Scientist: The target is the transcriptional repressor NrdR from Spirochaetales: MRCPACGDMEDKVLETRTTNSGSAMRRRRVCLKCGYRFTSYERVEDKPIVVIKKNGDLQNFDITKIERGIRMCTDKRNISAETIENLIADVEEAIKIQAGSKHEITSSAIGEETLKQLYKVDKVAYIRFASVYRAFDNVEQFIKEIESLAQKAEA

The starting nanobody, numbered sequentially along its chain, is: QVQLVESGGGLVQPGGSLRLSCAASGFSLSFAEMGWYRQAPGKQRELVARFASYEPSSYADSVKGRFTISGDNAKNTVYLQMNSLKPEDTAVYYCNADVWKPELGFDLEEYWGQGTQVTVSS

This is the structural model for those sequences.
């Protein structure tokens, strides 16, 4: 790696460890030409995620669309802005993990993850999201599905 | 099926008031962004006011302080209260809805009403 002090390309790795988060490799290096000691990091490169919609169309993943849905469902629920920001971030992180090495995810998988995360935060917001996301045909079907989801969550 | 039905238009003298109504069916106002647009003869359709339950309403500069948009979730209806009307407010007023569709990748799908005529003349 190019030395920051002298520009030489020859160095020796003195120590390697992961960061506390596990997201990067930290390496302590010494320049073989000038003896300057420096630290380098190795991280996984971020790539764009493609969303596969239910109609088969492709679009780039856009967290602002998910944020909109979350804000519609959490309106007037007295949930702190910090909690909503953390929820959005948690959904985004889960989506990145699910997209994996292919960098692909279905809109269905995004919807299911959002529903899961909403349940942890506010059960009424979860029900609001479920009412639109599940596209129930009538009130009786909606009530039965909500009762089933509540029972599964307690088990 | 989504429907938007405007009412409340008519003829009014300068300085008068009107209240427009947009009755929505096929979706809940809680899952939509609603708006009023207007189109005067020979002009492009322009945004007048926007309403969403989760954020403050917004207005075109030309109507600020005179017009108020509001929503009634129980009646699934959006209103535009128009005060201190001027001849330049003469237009066809259209209700607009951007309805949240989770099955479309969380996109909004746009719908329009038929329009209601507002005429401000002496």
């Amino acid at each position: 790696m190019r030395c920051p002090a002298c520009g030489d390309m020859e160095d020796k790795v003195l120590e390697t460890r992961t960061t506390n988060s596990g997201s990067a490799m930290r390496r302590r290096r010494v320049c073989l030409k000038c003896g300057y000691r420096f630290t380098s990091y190795e991280r996984v490169e971020d790539k764009p995620i493609v969303v596969i919609k239910k109609n088969g169309d492709l679009q780039n993943f856009d967290i602002t669309k998910i944020e909109r849905g979350i804000r519609m469902c959490t309106d007037k629920r007295n949930i702190s802005a910090e909690t909503i920001e953390n929820l959005i971030a948690d959904v985004e992180e889960a989506i990145k993990i699910q997209a994996g090495s292919k960098h692909e995810i279905t809109s269905s998988a995004i919807g299911e993850e959002t529903l899961k995360q909403l349940y942890k935060v506010d059960k009424v917001a979860y029900i609001r999201f479920a009412s639109v996301y599940r596209a129930f045909d009538n009130v009786e079907q909606f009530i039965k599905e909500i009762e089933s989801l509540a029972q599964k969550a307690e088990a | 099926q989504v429907q938007l039905v405007e009412s409340g238009g008519g003829l009014v003298q300068p300085g008068g008031s009107l209240r427009l109504s947009c009755a929505a069916s096929g979706f809940s106002l809680s899952f939509a962004e609603m708006g009023w647009y207007r189109q005067a003869p020979g002009k492009q359709r322009e945004l007048v006011a926007r309403f969403a339950s989760y954020e403050p309403s917004s207005y075109a500069d030309s109507v600020k302080g005179r017009f108020t948009i509001s929503g009634d979730n129980a009646k699934n209806t959006v209103y535009l209260q128009m005060n201190s009307l001027k001849p330049e407010d003469t237009a066809v007023y259209y209700c607009n809805a951007d309805v949240w569709k989770p099955e479309l990748g969380f996109d909004l799908e746009e719908y329009w009403g038929q329009g209601t005529q507002v005429t401000v003349s002496s």

Colleague: All structures and binding outcomes here are computed predictions, not measurements.

Scientist: The first step swaps Glu33→Gln, Tyr54→Trp and Asp107→Glu in the nanobody. What happens?

Colleague: Predicted binding is much weaker, so the starting design remains the incumbent, our best so far. In it, Glu33 forms a salt bridge with target Arg68, Asp107 pairs with target Lys53 and Lys65, and Tyr54 lies against target Arg71, Met72 and Asp75. The variant has no reliable placement. Losing a charge or enlarging the ring could hurt, but the effects cannot be separated.

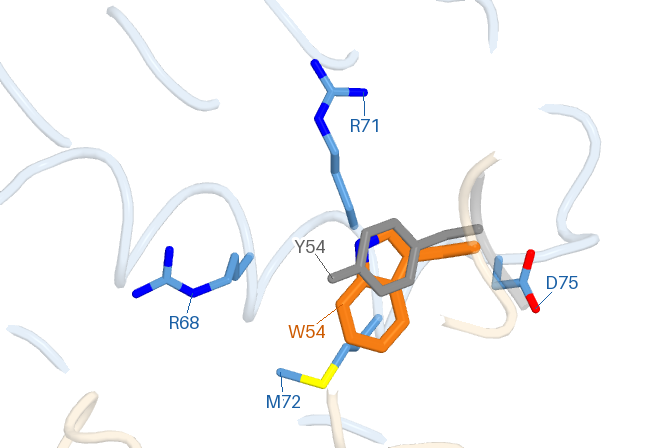
Tyr54→Trp beside target Arg68, Arg71, Met72 and Asp75, with the old side chain gray, the new one orange and target residues blue. Only one of the repeated predictions is pictured each time, with dashes for its possible hydrogen bonds; the text follows the consensus of the predictions, so the two can differ.

Scientist: What about Glu55→Arg, Asp98→Gly and Lys101→Arg?

Colleague: This design is more likely to bind, by the model, and becomes the incumbent. None of these positions holds a steady target contact before or after, and binder Asp107 even loses its salt bridge to target Lys53. The contacts don't explain the gain.

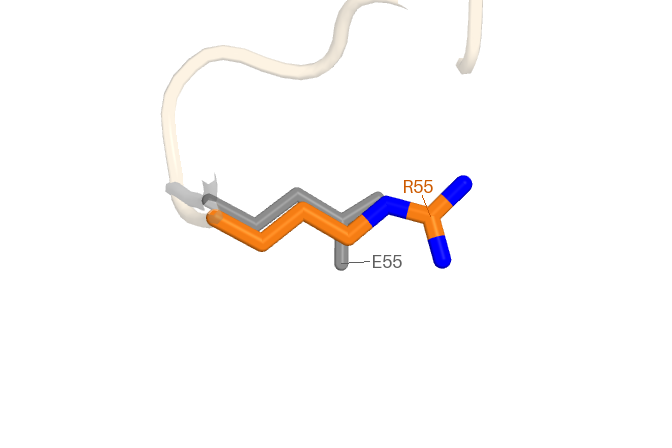
Glu55→Arg, with no target residue near enough to draw.

Scientist: And Ser28→Ala, Arg101→Lys and Glu103→Arg?

Colleague: Predicted binding is about the same, so the incumbent stays. Binder position 28 remains out of contact, and Lys101 just grazes target Val132. Unlike the glutamate, Arg103 reaches target Ala135 and pairs with Asp137, but it also approaches the target's positive Lys54. Meanwhile binder Glu33 loses its salt bridge. Gains and losses may cancel.

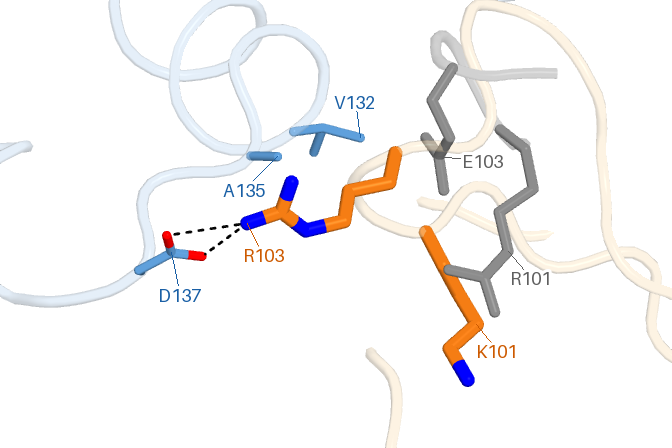
Glu103→Arg and Arg101→Lys near target Val132, Ala135 and Asp137.

Scientist: How do Leu104→Lys, Gly105→Tyr and Asp107→Lys fare in CDR3?

Colleague: Predicted binding is stronger, and all three swaps are carried forward. Where glycine only brushed the target, Tyr105 rests against its Val51, Lys53, Gln59, Lys65 and Ile110. The tyrosine also hydrogen-bonds to the backbone of target Asp62 and, through its own backbone, to Lys65. Binder Lys104 makes no lasting contact, and Lys107 gives up the aspartate's salt bridge to target Lys65. Tyr105 therefore looks like the source of the gain, though it isn't isolated.

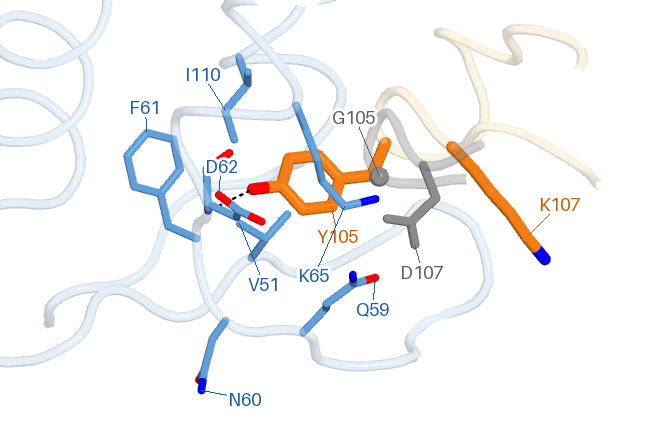
Gly105→Tyr and Asp107→Lys among target Val51, Gln59, Asp62, Lys65 and Ile110.

Scientist: What comes of Glu33→Asn, Tyr54→Phe and Phe106→Tyr?

Colleague: The model makes this design far less likely to bind, and it is dropped. In the incumbent, Phe106 sits among target Lys65, Ile66, Ile110, Gly111 and Phe129, a largely nonpolar pocket that may not welcome a hydroxyl. The other swaps remove the charge facing target Arg68 and the hydroxyl of binder Tyr54. Without a dependable pose, all remain suspects.

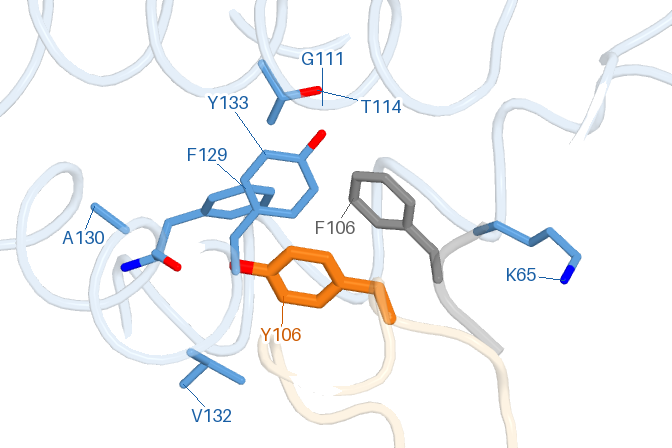
Phe106→Tyr laid onto the earlier design's pose, near target Lys65, Gly111, Thr114 and Phe129.

Scientist: Suppose the swaps are Tyr54→Arg, Tyr105→Phe and Phe106→His.

Colleague: Predicted binding is far weaker, and the incumbent stands. The variant cannot be placed with confidence, so I can only infer why. Arginine brings positive charge toward target Arg71, phenylalanine lacks the hydroxyl that probably bonds to target Asp62, and histidine makes the pocket's occupant smaller and more polar.

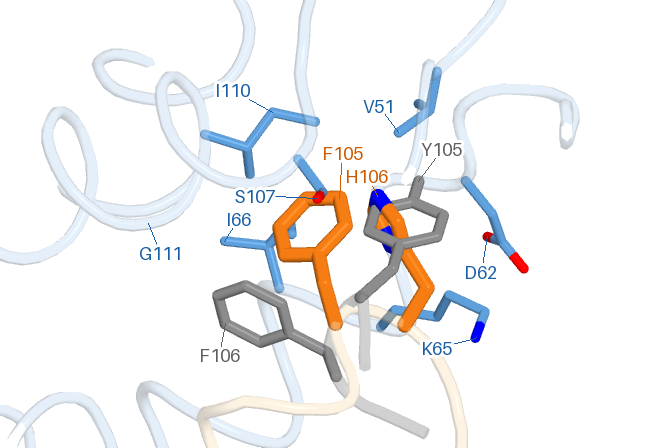
Tyr105→Phe and Phe106→His overlaid on the earlier pose, with target Val51, Asp62, Lys65, Ile66 and Ile110.

Scientist: How about Phe31→Ala, Tyr54→Trp and Leu108→Glu?

Colleague: Binding is much less likely, by the model, so none is kept. The incumbent's Phe31 leans on target Arg128 and Val132, and alanine would cover little of that surface. Its Leu108 lies along target Arg68. Glutamate could in principle pair with that arginine, but no trustworthy pose emerges to support the idea.

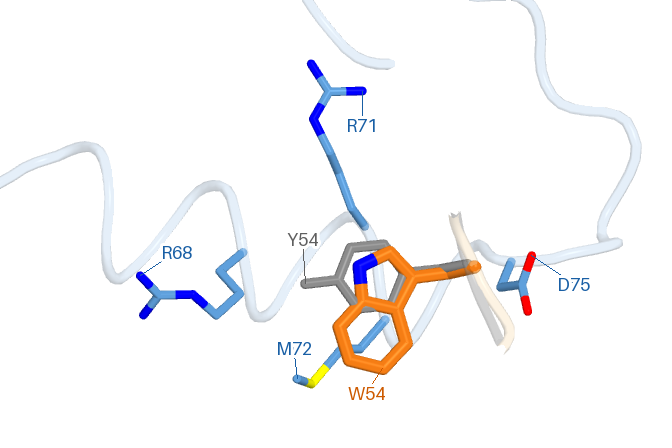
Tyr54→Trp set onto the earlier pose, beside target Arg68, Arg71, Met72 and Asp75.

Scientist: What do Ser30→Gly, Phe31→Leu and Tyr105→Gly do?

Colleague: They leave predicted binding much weaker and are discarded. Binder Gly30 and Leu31 both lose touch with target Arg128, though the leucine still meets Val132. Gly105 merely skims target Gln59 and Lys65, without the tyrosine's packing or hydrogen bonds. Thinning the contacts of CDR1 and CDR3 together plausibly explains the drop.

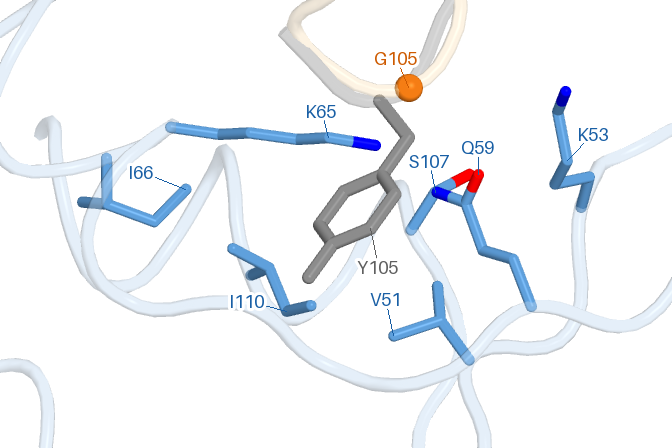
Tyr105→Gly near target Val51, Lys53, Gln59, Lys65 and Ile110.

Scientist: And the step with Glu103→Ile, Phe106→Met and Leu108→Glu?

Colleague: By the model, it is far less likely to bind than the incumbent, which stays. Binder Glu103 had only glancing contact with target Lys54 and Tyr133, so losing the ring in the pocket or the leucine against target Arg68 may matter more. The variant's pose is too uncertain to tell.

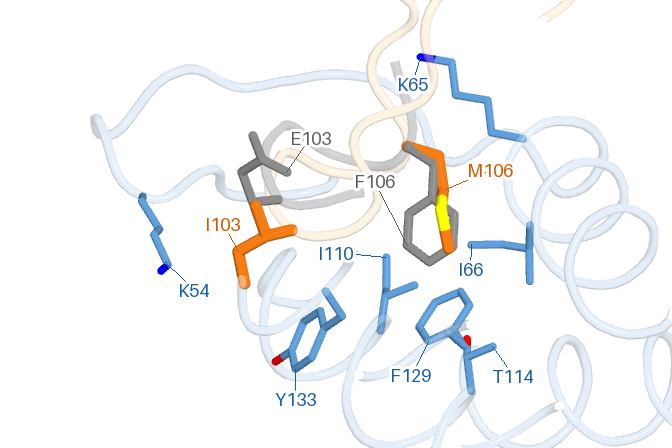
Phe106→Met and Glu103→Ile with target Lys54, Ile66, Ile110, Phe129 and Tyr133.

Scientist: Where do Phe31→Asn, Phe106→Leu and Leu108→Ser lead?

Colleague: To much weaker predicted binding, so they are set aside. No convincing complex forms in the model. Each swap takes away nonpolar surface, which could loosen the fit against target Val132, Phe129 and the stem of Arg68, respectively.

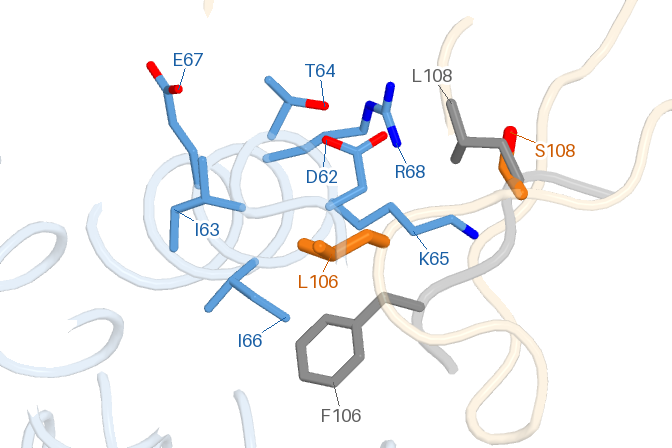
Phe106→Leu and Leu108→Ser laid onto the earlier pose, near target Lys65, Ile66 and Arg68.

Scientist: What is the outcome for Ser30→Leu, Ala32→Leu and Tyr105→Phe?

Colleague: Modelled binding is far weaker, and the incumbent holds. Its Ser30 and Ala32 lightly touch target Met72, so leucines might crowd that edge or reshape CDR1. Phe105 would keep the ring but offer no side-chain hydrogen bond to target Asp62. With the placement unresolved, either could contribute.

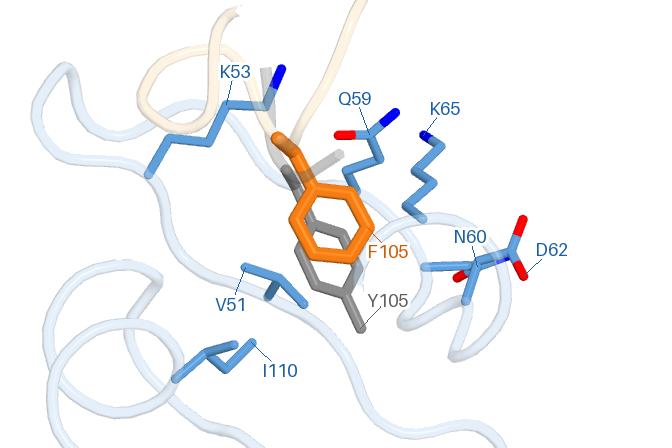
Tyr105→Phe among target Val51, Lys53, Gln59, Asp62 and Lys65.

Scientist: Take Leu29→Ile, Tyr105→Gly and Lys107→Asp.

Colleague: That design is about as likely to bind, by the model, and doesn't replace the incumbent. Binder position 29 has no steady contact either way. The tyrosine's interactions vanish, but Asp107 regains its salt bridge to target Lys65 and its hydrogen bond to Gln59, while binder Phe31 recovers contact with target Met72 and Cys73. This suggests that Tyr105 and Asp107 are alternative ways for the binder to hold the same patch.

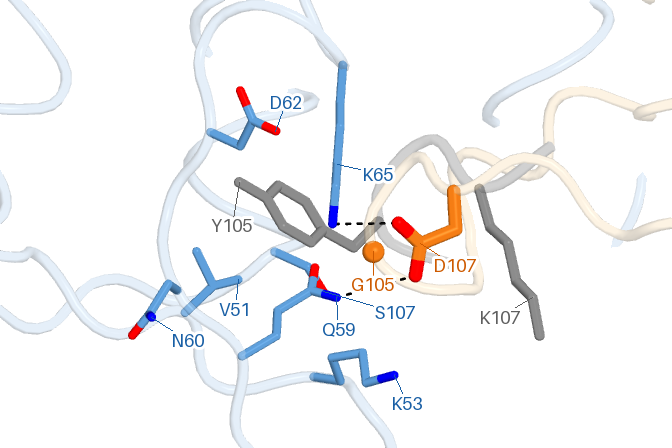
Tyr105→Gly and Lys107→Asp beside target Lys53, Gln59, Asp62 and Lys65.

Scientist: What about Tyr105→Ile, Phe106→Gln and Lys107→Glu?

Colleague: Predicted binding weakens greatly, and nothing carries forward. The binder loses neighboring aromatic rings and offers a polar amide to the pocket lined by target Ile66 and Phe129. A negative charge at 107 apparently cannot compensate here, though there is no reliable pose to inspect.

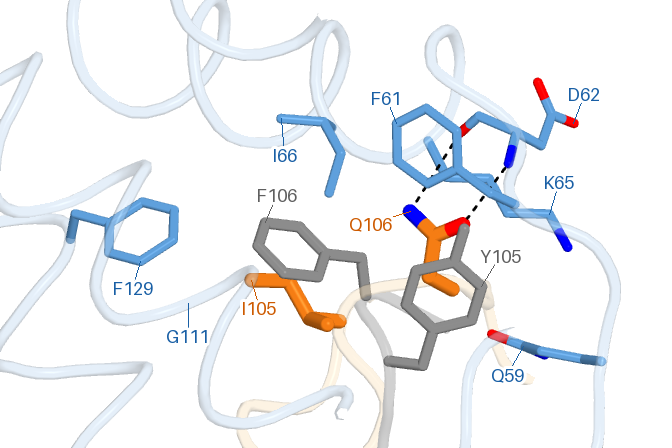
Phe106→Gln and Tyr105→Ile with target Gln59, Asp62, Lys65, Ile66 and Phe129.

Scientist: How does the design respond to Ser30→Ile, Tyr54→Phe and Pro102→Gln?

Colleague: It becomes much less likely to bind, by the model, so the incumbent remains. Binder Pro102 nestles against target Val132 and Tyr133 and may stiffen CDR3, whereas glutamine is flexible and polar. Added bulk at 30 or the missing hydroxyl at 54 could also matter, and the uncertain structure cannot decide among them.

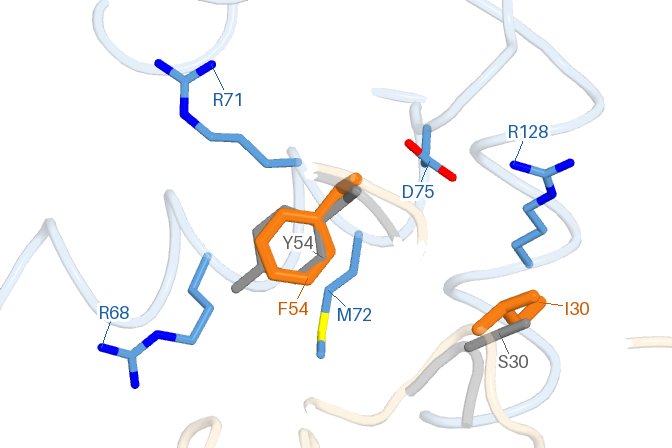
Tyr54→Phe and Ser30→Ile near target Arg71, Met72, Asp75 and Arg128.

Scientist: And Phe31→Tyr, Ser53→Glu and Glu103→Arg?

Colleague: Much weaker binding is predicted, and the swaps are dropped. Binder Ser53 hydrogen-bonds to target Asp75, which would probably repel a glutamate. Arg103 appeared earlier in a step with no net change, so suspicion falls more on positions 31 and 53, although the model settles on no clear pose.

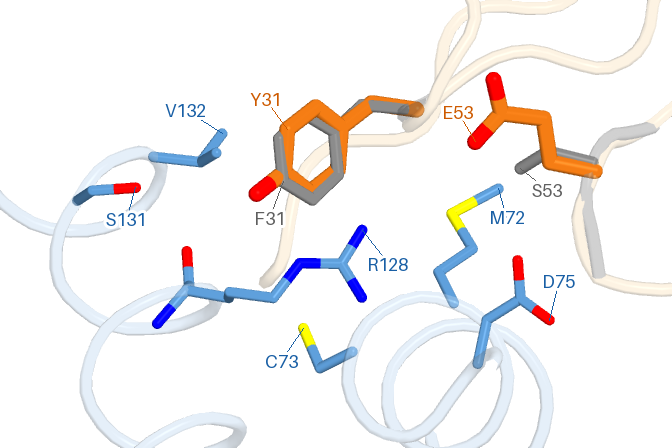
Phe31→Tyr and Ser53→Glu overlaid on the earlier pose, with target Met72, Asp75, Arg128 and Val132.

Scientist: What happens with Phe31→Leu, Gly98→Arg and Tyr105→Gly?

Colleague: The variant is far less likely to bind, by the model, and is not kept. It lacks a credible placement. Its swaps at 31 and 105 repeat a pair from an earlier large drop, again without Asp107 to compensate. Binder Gly98 had no steady target contact, so any effect of arginine there might come through loop shape.

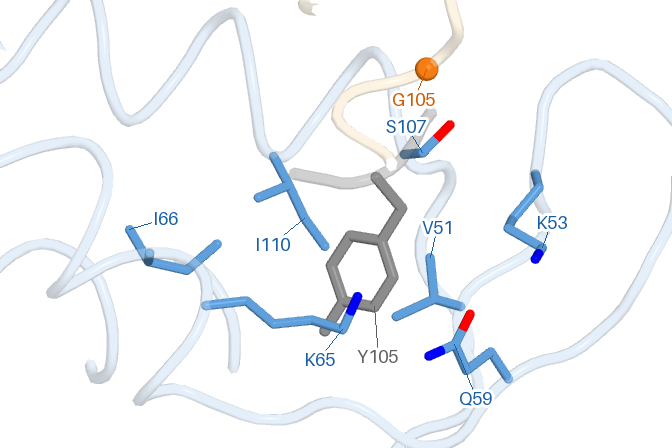
Tyr105→Gly set onto the earlier pose, near target Val51, Lys53, Gln59, Lys65 and Ile110.

Scientist: How do Ser53→Asn, Phe106→Met and Leu108→Phe fare?

Colleague: Predicted binding is weaker, and the incumbent stays. Asn53 only grazes target Asp75, losing the serine's hydrogen bond. Met106 still meets target Lys65, Ile66 and Phe129, but no longer Ile110 or Gly111. Phe108 keeps target Arg68 and adds Met72, which seemingly does not repay those losses.

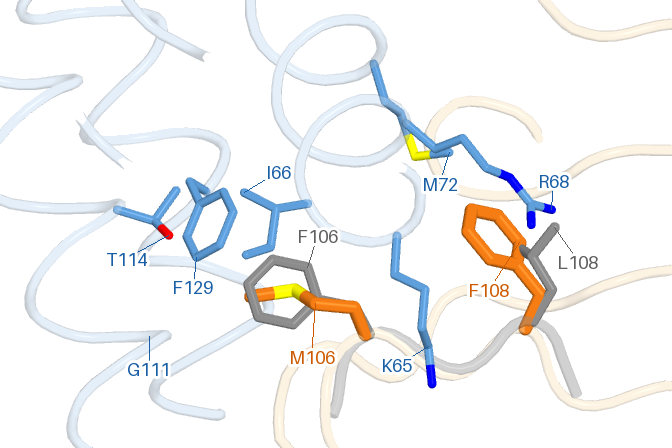
Phe106→Met and Leu108→Phe among target Lys65, Ile66, Arg68, Met72 and Phe129.

Scientist: Which design is best overall?

Colleague: The one from the fourth step, carrying Glu55→Arg, Asp98→Gly, Lys101→Arg, Leu104→Lys, Gly105→Tyr and Asp107→Lys. Its predicted binding is much stronger than the starting design's, with moderate confidence in the modelled interface.

Its sequence is: QVQLVESGGGLVQPGGSLRLSCAASGFSLSFAEMGWYRQAPGKQRELVARFASYRPSSYADSVKGRFTISGDNAKNTVYLQMNSLKPEDTAVYYCNAGVWRPEKYFKLEEYWGQGTQVTVSS

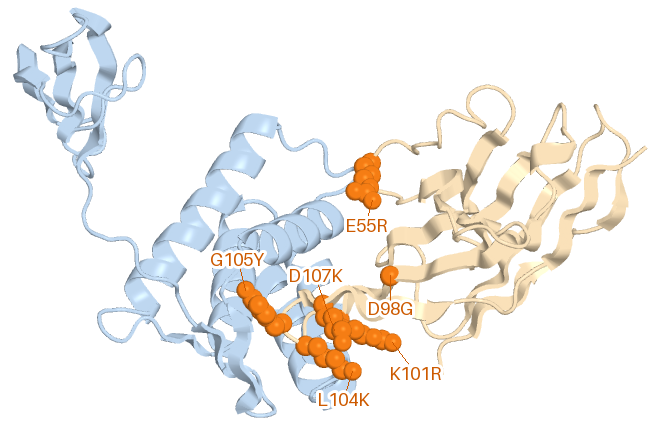
The whole final complex, with the target pale blue, the binder pale orange and side chains that differ from the start as orange spheres.

Scientist: So what does this target want from a binder?

Colleague: The predictions favor an aromatic CDR3. Phe106 fills the pocket around target Ile66, Ile110 and Phe129, while Trp100, never varied, covers target Gly69, Met72, Cys73, Phe129 and Val132. Pro102 and Leu108 add nonpolar contact with target Tyr133 and Arg68, respectively. For the patch at target Gln59 and Lys65, they favor Tyr105 with Lys107, or about equally Gly105 with Asp107.

Outside CDR3, they favor Phe31 against target Arg128 and Val132, acidic Glu33 near target Arg68, small Ser53 hydrogen-bonding to target Asp75, and Tyr54 along target Arg71 and Met72.

They argue against shrinking or adding polarity to the binder's rings at 31 and 106, replacing Tyr54, lengthening Ser53, or removing Tyr105 without a compensating contact. Every step changes several residues, so these preferences are inferred from combinations.